Researcher: A surface that mixes aromatic rings, small polar groups and positive charges poses a chemical problem: a binder has to cover the greasy parts without stranding the polar ones away from water. Our site is on an ImmA/IrrE family metallo-endopeptidase from Ligilactobacillus, and the design is a 69-residue minibinder.

The target, possibly one domain of the protein: MYYEQEDVLDYLLSICKKKHIKCFWPSSLDPHTPPTALPSKRRIVMNPNWHNQIAIPFQLAHEMAHILNGDDTNWIRYYQGTYRGESKLEYNTNKTAIRILLSYFGTDDIVYNPISFMNSFAIPSYLGSAVSEELGAYCYGVKDKINFDSIY

The starting binder: MSKKDIEDLADFTITIGDISIPFFNEDQKERWRKILEKLKELDKYSLEEQSEKVQIYAAELFKIVFENL

Structure prediction before any mutation:
């Protein structure tokens, strides 16, 4: 599917601004240093040098999701226990992140193709069921639309 | 970066470090302390120099934080 990464990032950052989330982009981070959030401070640190540039919009949406979901400030859990796809907290965070990305697209501009969506944002394969679920709800039966003016 | 952005990044960086310090080994604690001393001296530089230095120091602190992952 077609999109401009800069346009998606600008959209996400506009949500951050509206929701009083401050994002920092240090230019000197190692290409393998992951991004992080402090939900209690409503701050995000992104790595513009991340080794897989295609993943950056999903990374930002993921950190935003931690803050918007009101997650605990015990970010040490991110740090020590971030194993692949295992925590219920991280799974719910990733579902919210997928919803945030989807909200950039009009429903007419996106078709139900989870593999294509995952490839477009470098979303890890272990999230395939989350992507299928959220994309299906977005394409076919949107009951609980994200409204950034009233929640998050 | 504006002056406010510099201050916010420095505060965020120090906060992350304070939360992570219990998990540092002694070498990490010493490296961390040296960087914090440099951050305390930022006021003696021009705003442009502060912006550059804060980004470098933040990157160094984040590397220490993420070495334990």
């Amino acid at each position: 599917m077609y999109y401009e990464q800069e346009d998606v990032l600008d959209y996400l950052l506009s949500i951050c601004k509206k929701k009083h989330i401050k994002c920092f982009w240090p230019s000197s981070l190692d290409p393998h240093t992951p991004p992080t959030a402090l939900p209690s401070k409503r701050r995000i640190v992104m790595n513009p040098n991340w080794h897989n540039q295609i993943a950056i919009p999903f990374q930002l949406a993921h950190e935003m999701a931690h803050i918007l979901n009101g997650d605990d400030t015990n970010w040490i859990r991110y740090y020590q226990g971030t194993y692949r796809g295992e925590s219920k907290l991280e799974y719910n965070t990733n579902k919210t992140a997928i919803r945030i990305l989807l909200s950039y697209f009009g429903t007419d501009d996106i078709v139900y193709n989870p593999i294509s969506f995952m490839n477009s944002f470098a979303i890890p394969s272990y999230l395939g069921s989350a992507v299928s679920e959220e994309l299906g709800a977005y394409c076919y039966g949107v009951k609980d639309k994200i409204n950034f003016d009233s929640i998050y | 970066m504006s002056k406010k952005d510099i201050e916010d990044l420095a505060d965020f960086t120090i906060t992350i470090g304070d939360i992570s310090i219990p998990f540092f080994n002694e070498d990490q604690k010493e490296r961390w302390r040296k960087i914090l001393e440099k951050l305390k001296e930022l006021d003696k530089y021009s705003l442009e120099e502060q912006s550059e230095k804060v980004q470098i120091y933040a990157a160094e602190l984040f590397k220490i934080v993420f070495e334990n992952l």

Modeller: All structures and binding changes here are computational predictions, not observations. Each variant is compared with the reference, meaning the best design so far.

Researcher: What does I19->E do in the binder's first helix?

Modeller: It is expected to hurt. A branched hydrocarbon becomes a carboxylate, but neither the starting design nor this variant has a reliable placement on the target, so contacts cannot explain the result.

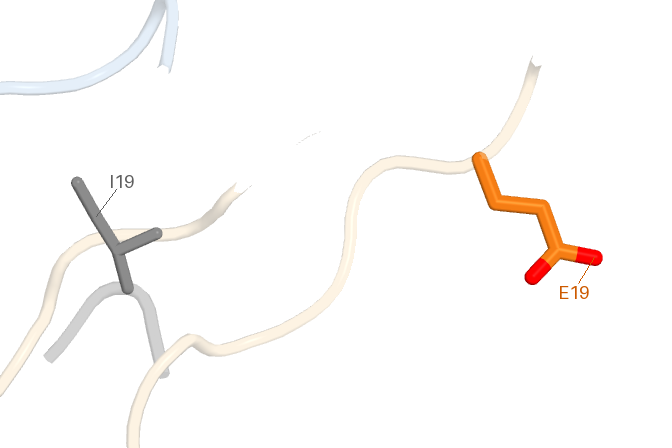
Binder mutation I19->E, with the old binder overlaid on the new pose, the old side chain gray and the new orange; target residues, blue in close-ups, are too distant to appear. Here and below, any dashes link polar atoms that lie close in one sampled model; only those that persist from model to model count as bonds in the text.

Researcher: And E67->L, in the third helix?

Modeller: That is also expected to hurt. Leucine removes a negative charge and adds greasy surface, and the binder's position remains uncertain.

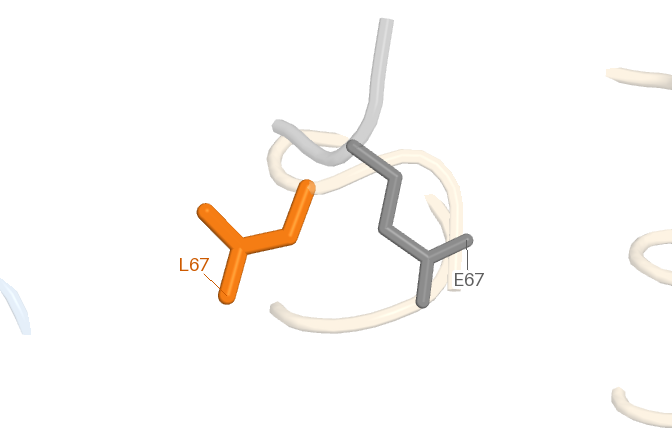
E67->L, with the old binder overlaid on the new pose and no target residue near enough to draw.

Researcher: What about F23->L in the first helix?

Modeller: The prediction is that it hurts. The side chain stays hydrophobic while losing its ring, but without a dependable pose I cannot tie that to a lost contact.

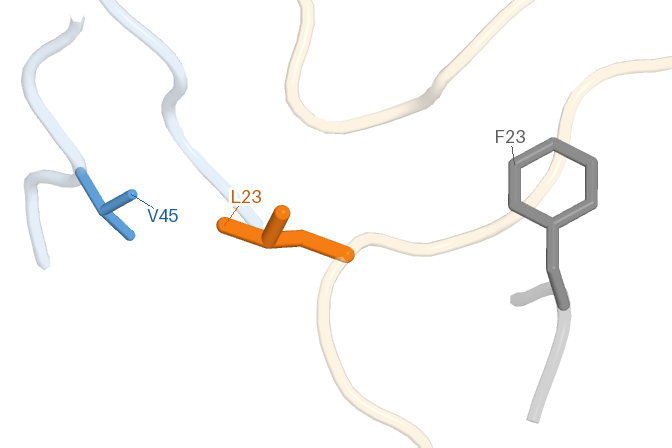
F23->L with target V45, the old binder overlaid on the new pose.

Researcher: How does F12->D fare, on the same helix?

Modeller: It is expected to hurt. A large aromatic group gives way to a short acid, which is much costlier to bury, though the docking is too uncertain to say whether that is the cause.

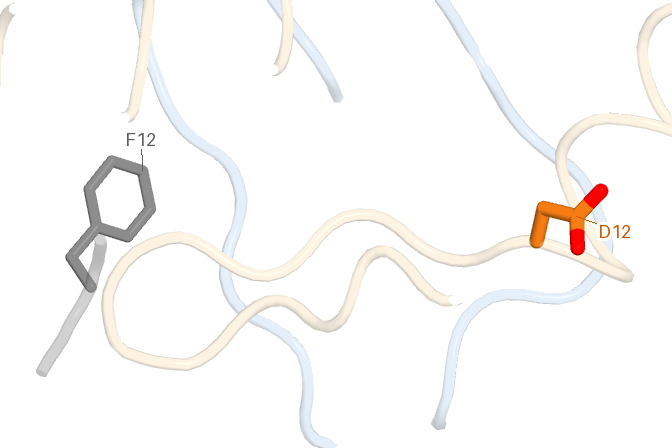
F12->D, with the old binder superposed on the new pose and no target residue in range.

Researcher: Take K63->M, in the third helix.

Modeller: This mutation is predicted to hurt. Methionine keeps much of lysine's length without the charge, and the binder still finds no convincing seat.

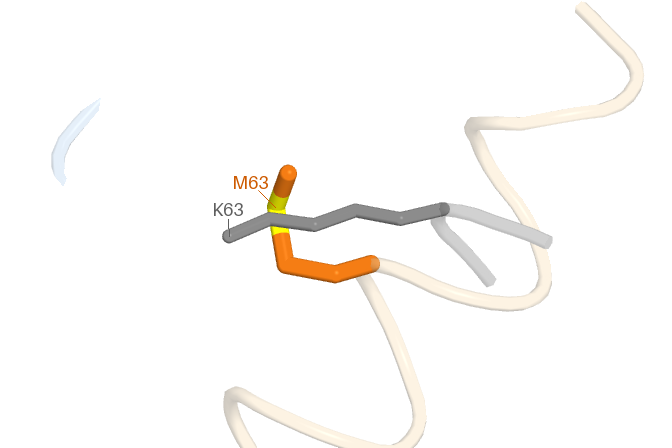
K63->M, with the old binder laid over the new pose and no target residue close enough to show.

Researcher: And I64->W, next door?

Modeller: Expect it to hurt. Tryptophan offers a much broader surface than isoleucine, but there is no trustworthy interface to interpret.

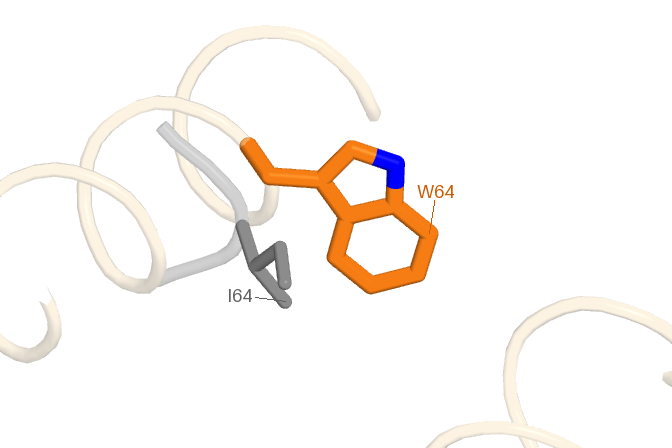
I64->W, with no target residue near enough to draw.

Researcher: What happens with K63->T?

Modeller: Like methionine there, threonine is expected to hurt. Both remove a positive charge, which might matter, but neither gives a pose firm enough to check that idea. The starting design remains the reference.

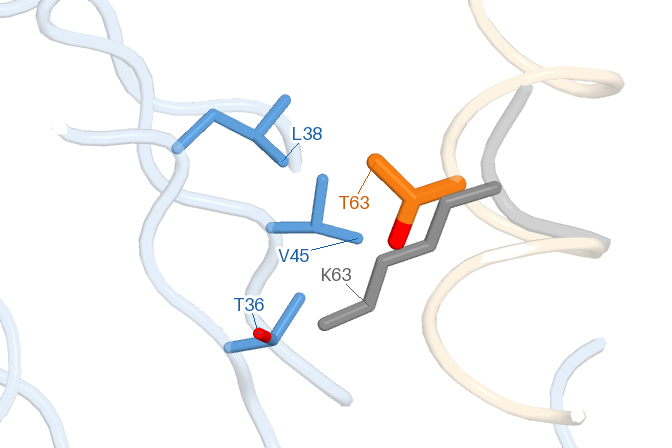
K63->T with target T36, L38 and V45, the old binder overlaid on the new pose.

Researcher: What about F66->Y, also in the third helix?

Modeller: It is expected to help, and it becomes the reference. The binder now has a well-defined pose, in which its Y66 rests against target T33, P34 and Y79 and hydrogen-bonds to target T36. Tyrosine adds only a hydroxyl, so a reasonable inference is that this spot suits a ring with a polar tip: the ring covers nonpolar surface while the directional hydrogen bond helps set its position.

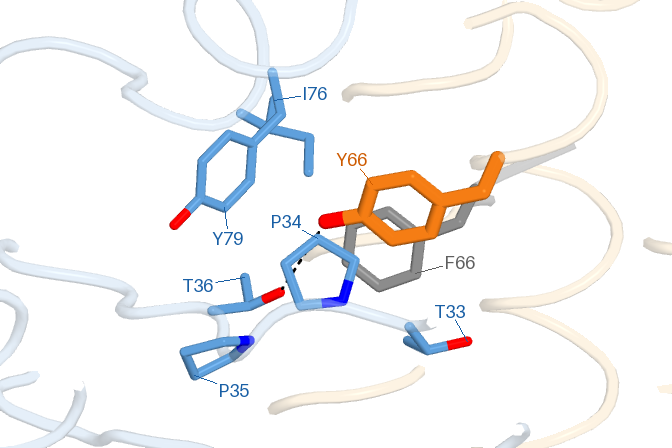
F66->Y among target T33, P34, P35, T36, I76 and Y79.

Researcher: With that tyrosine carried forward, what does I16->E do in the first helix?

Modeller: It is expected to hurt badly. Binder I16 only grazes target T36 and L38, yet with glutamate the pose becomes unreliable. A charge may be poorly tolerated beside that leucine, where it would have to shed water with little compensation.

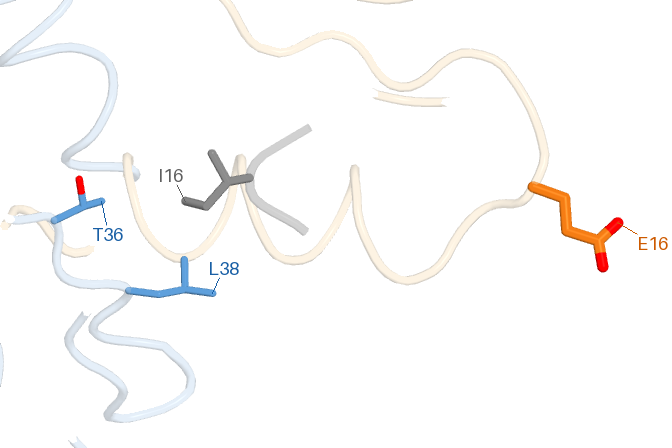
I16->E with target T36 and L38, the variant overlaid on the earlier design's pose.

Researcher: And D5->E, near the start of that helix?

Modeller: That one is predicted to hurt. Binder D5 forms a salt bridge with target K22, whereas the variant cannot be placed with confidence. Since the charge is unchanged, the extra methylene may be at fault, altering the reach and flexibility of the acid.

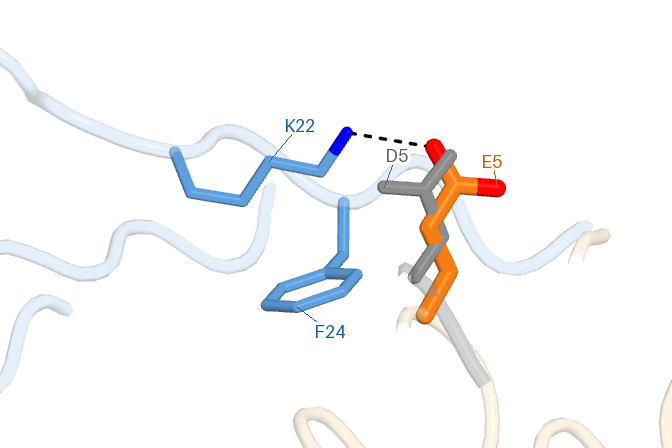
D5->E beside target K22 and F24.

Researcher: How about I56->Y in the third helix?

Modeller: Expect it to hurt a great deal. Binder I56 just brushes target S28, and with tyrosine there is no longer a dependable pose. The larger ring may not fit at this edge, although so light a contact does little to explain so large an effect.

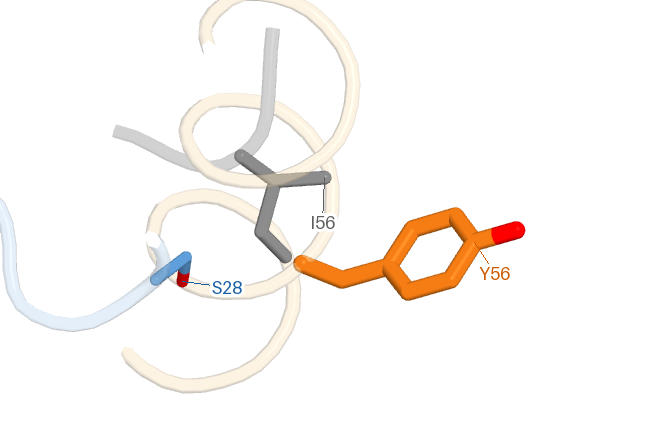
I56->Y with target S28, the variant superposed on the earlier design's pose.

Researcher: What does L9->Q do in the first helix?

Modeller: It is predicted to hurt severely. Binder L9 lies against the ring of target F24, and the glutamine variant has no settled position. A polar amide is probably a poor substitute for hydrocarbon on that aromatic surface. The reference still carries only F66->Y.

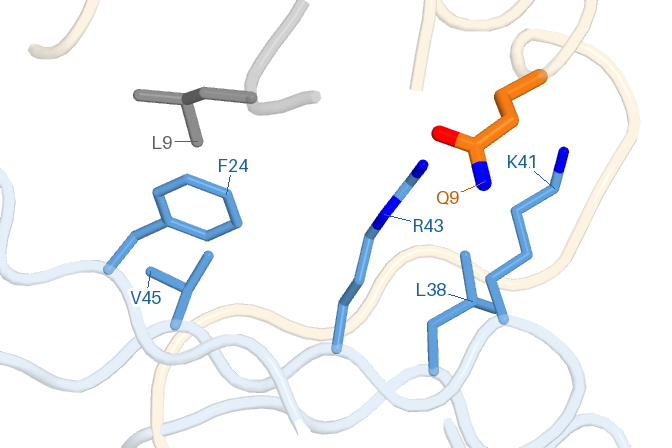
L9->Q with target F24, L38, K41, R43 and V45, the variant laid over the earlier design's pose.

Researcher: And I16->L?

Modeller: This is expected to help greatly, and the variant becomes the reference. Where isoleucine skimmed target T36 and L38, leucine sits against target T36 and W75. Farther along the helix, binder D8 gains contact with target K22 and a backbone hydrogen bond with target R43, while binder I19 loses contact with target I76.

The two side chains are isomers, so shape is the likely cause. Leucine branches farther from the backbone and generally suits helices better, which may let it reach the tryptophan and settle the helix differently. Together with the glutamate result, this suggests a need for hydrocarbon of a particular shape.

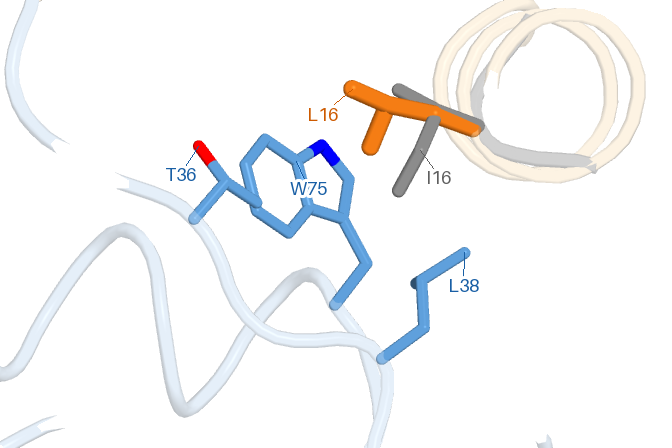
I16->L beside target T36, L38 and W75.

Researcher: With both mutations in place, what about S20->Q in the first helix?

Modeller: It is expected to hurt substantially. Binder S20 hydrogen-bonds to target W75, while glutamine merely leans on that residue. Binder D8 also loses its packing against target K22 and R43 and its backbone hydrogen bond with the arginine. I infer that the longer side chain both gives up a well-placed bond and nudges the helix, with effects several turns away.

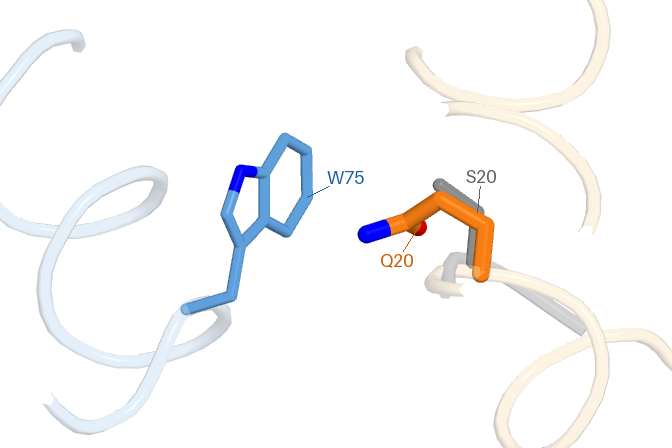
S20->Q beside target W75.

Researcher: How does D8->E compare, on the same helix?

Modeller: It is expected to make little difference, so the reference keeps aspartate. Binder D8 touches target K22, F24 and R43 and forms salt bridges with both basic residues. Glutamate retains the bridge to K22, the packing on F24 and R43 and the backbone hydrogen bond, but loses the R43 bridge and the K22 packing. Apparently what remains is enough.

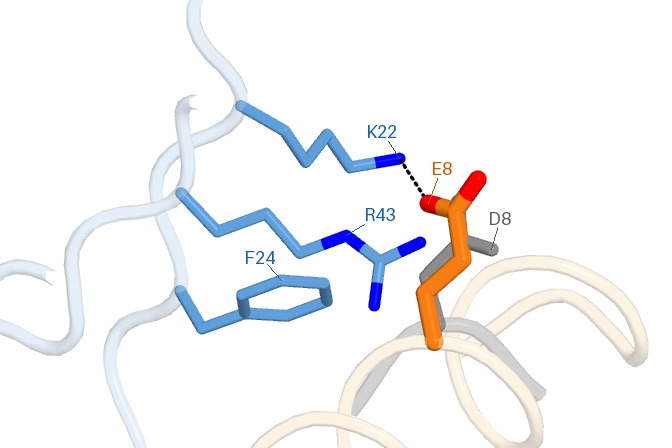
D8->E with target K22, F24 and R43.

Researcher: What does I19->E do on the current reference?

Modeller: Here too it is predicted to hurt. Binder I19 now rests on target W75, and glutamate exchanges that for a hydrogen bond to target N74. Binder L16 and L69 pick up contacts with target L38 and W75 respectively, while binder F12 loses target A37. The gains seem not to repay replacing a hydrophobic neighbor of the tryptophan with a charge.

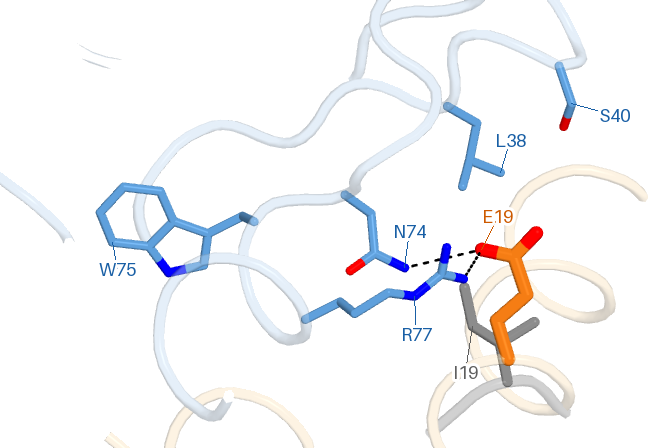
I19->E among target L38, S40, N74, W75 and R77.

Researcher: And Y66->H?

Modeller: Histidine is expected to hurt. In the reference, binder Y66 touches target T33, P34, Y79 and Y83 and hydrogen-bonds to target T36. Histidine keeps only P34. Binder F12 also loses target I44, and binder F62 loses target T36. Although histidine is aromatic and can hydrogen-bond, it is probably too short to span this site as tyrosine does.

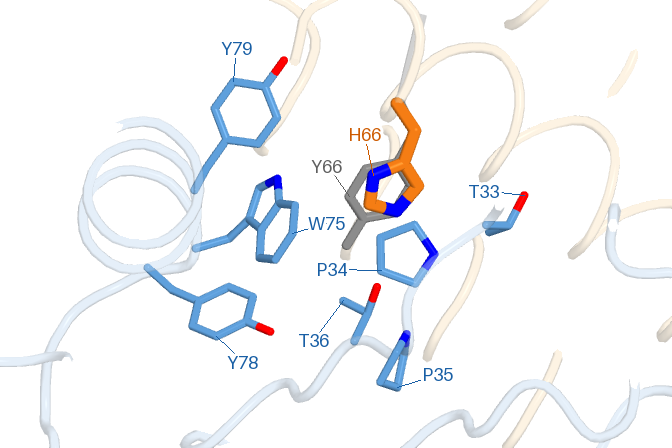
Y66->H among target T33, P34, P35, T36, W75, Y78 and Y79.

Researcher: What about F62->L, a turn earlier in the third helix?

Modeller: The expected effect is about neutral, and the reference keeps phenylalanine. Leucine preserves contact with target L29, T36 and V45 but not T33. Binder L16 gains target L38, while binder F12 loses target A37 and I44. Hydrophobic bulk seems to matter more at position 62 than aromaticity.

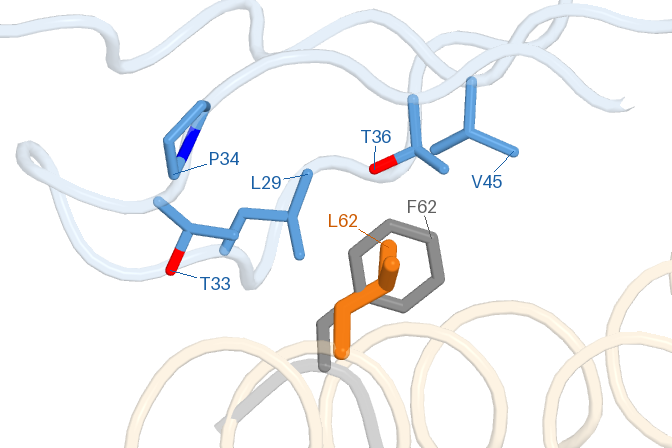
F62->L with target L29, T33, P34, T36 and V45.

Researcher: Which design comes out best overall?

Modeller: The one carrying I16->L + F66->Y. It is predicted to bind far better than the start, with a confidently modelled interface.

Its sequence: MSKKDIEDLADFTITLGDISIPFFNEDQKERWRKILEKLKELDKYSLEEQSEKVQIYAAELFKIVYENL

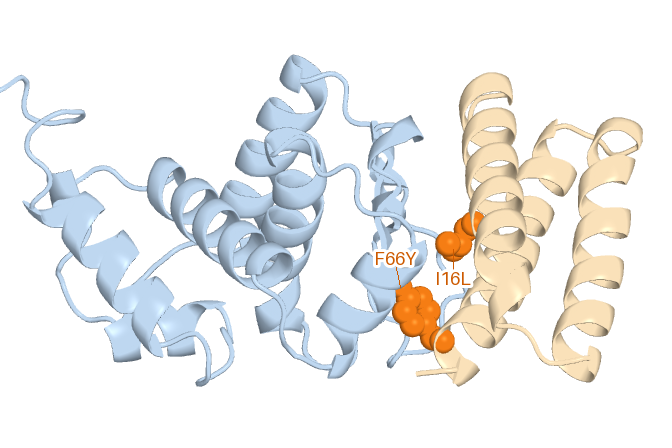
The whole final complex, with the target pale blue, the binder pale orange and the side chains from I16->L + F66->Y as orange spheres.

Researcher: So what does this target want from a binder?

Modeller: The predictions favor a hydrophobic face built from the first and third helices, with a few well-placed polar groups. On the first helix, they favor leucine at binder position 16 against target T36 and W75, and nonpolar side chains at 9 and 19 for target F24 and W75. A small hydrogen-bonding serine suits position 20. Binder F12 lies across target T36 to L38 and R43 to V45, though its only substitution comes without a reliable pose.

The binder's acids meet the target's positive charges: D5 pairs with target K22, D8 with K22 and R43, and D11 with K41 and R43. Aspartate is preferred at 5, either acid serves at 8, and 11 is untested.

On the third helix, the predictions favor tyrosine at 66, with its ring among target P34, Y79 and Y83 and a hydrogen bond to target T36. Either phenylalanine or leucine at 62 can cover target L29 and V45.

They argue against acids at binder positions 12, 16 and 19, glutamine at 9 or 20, tyrosine at 56, and histidine or phenylalanine at 66. Matching the chemical class is not always enough here, since a hydroxyl, a methylene or a shifted branch point can each change the predicted binding.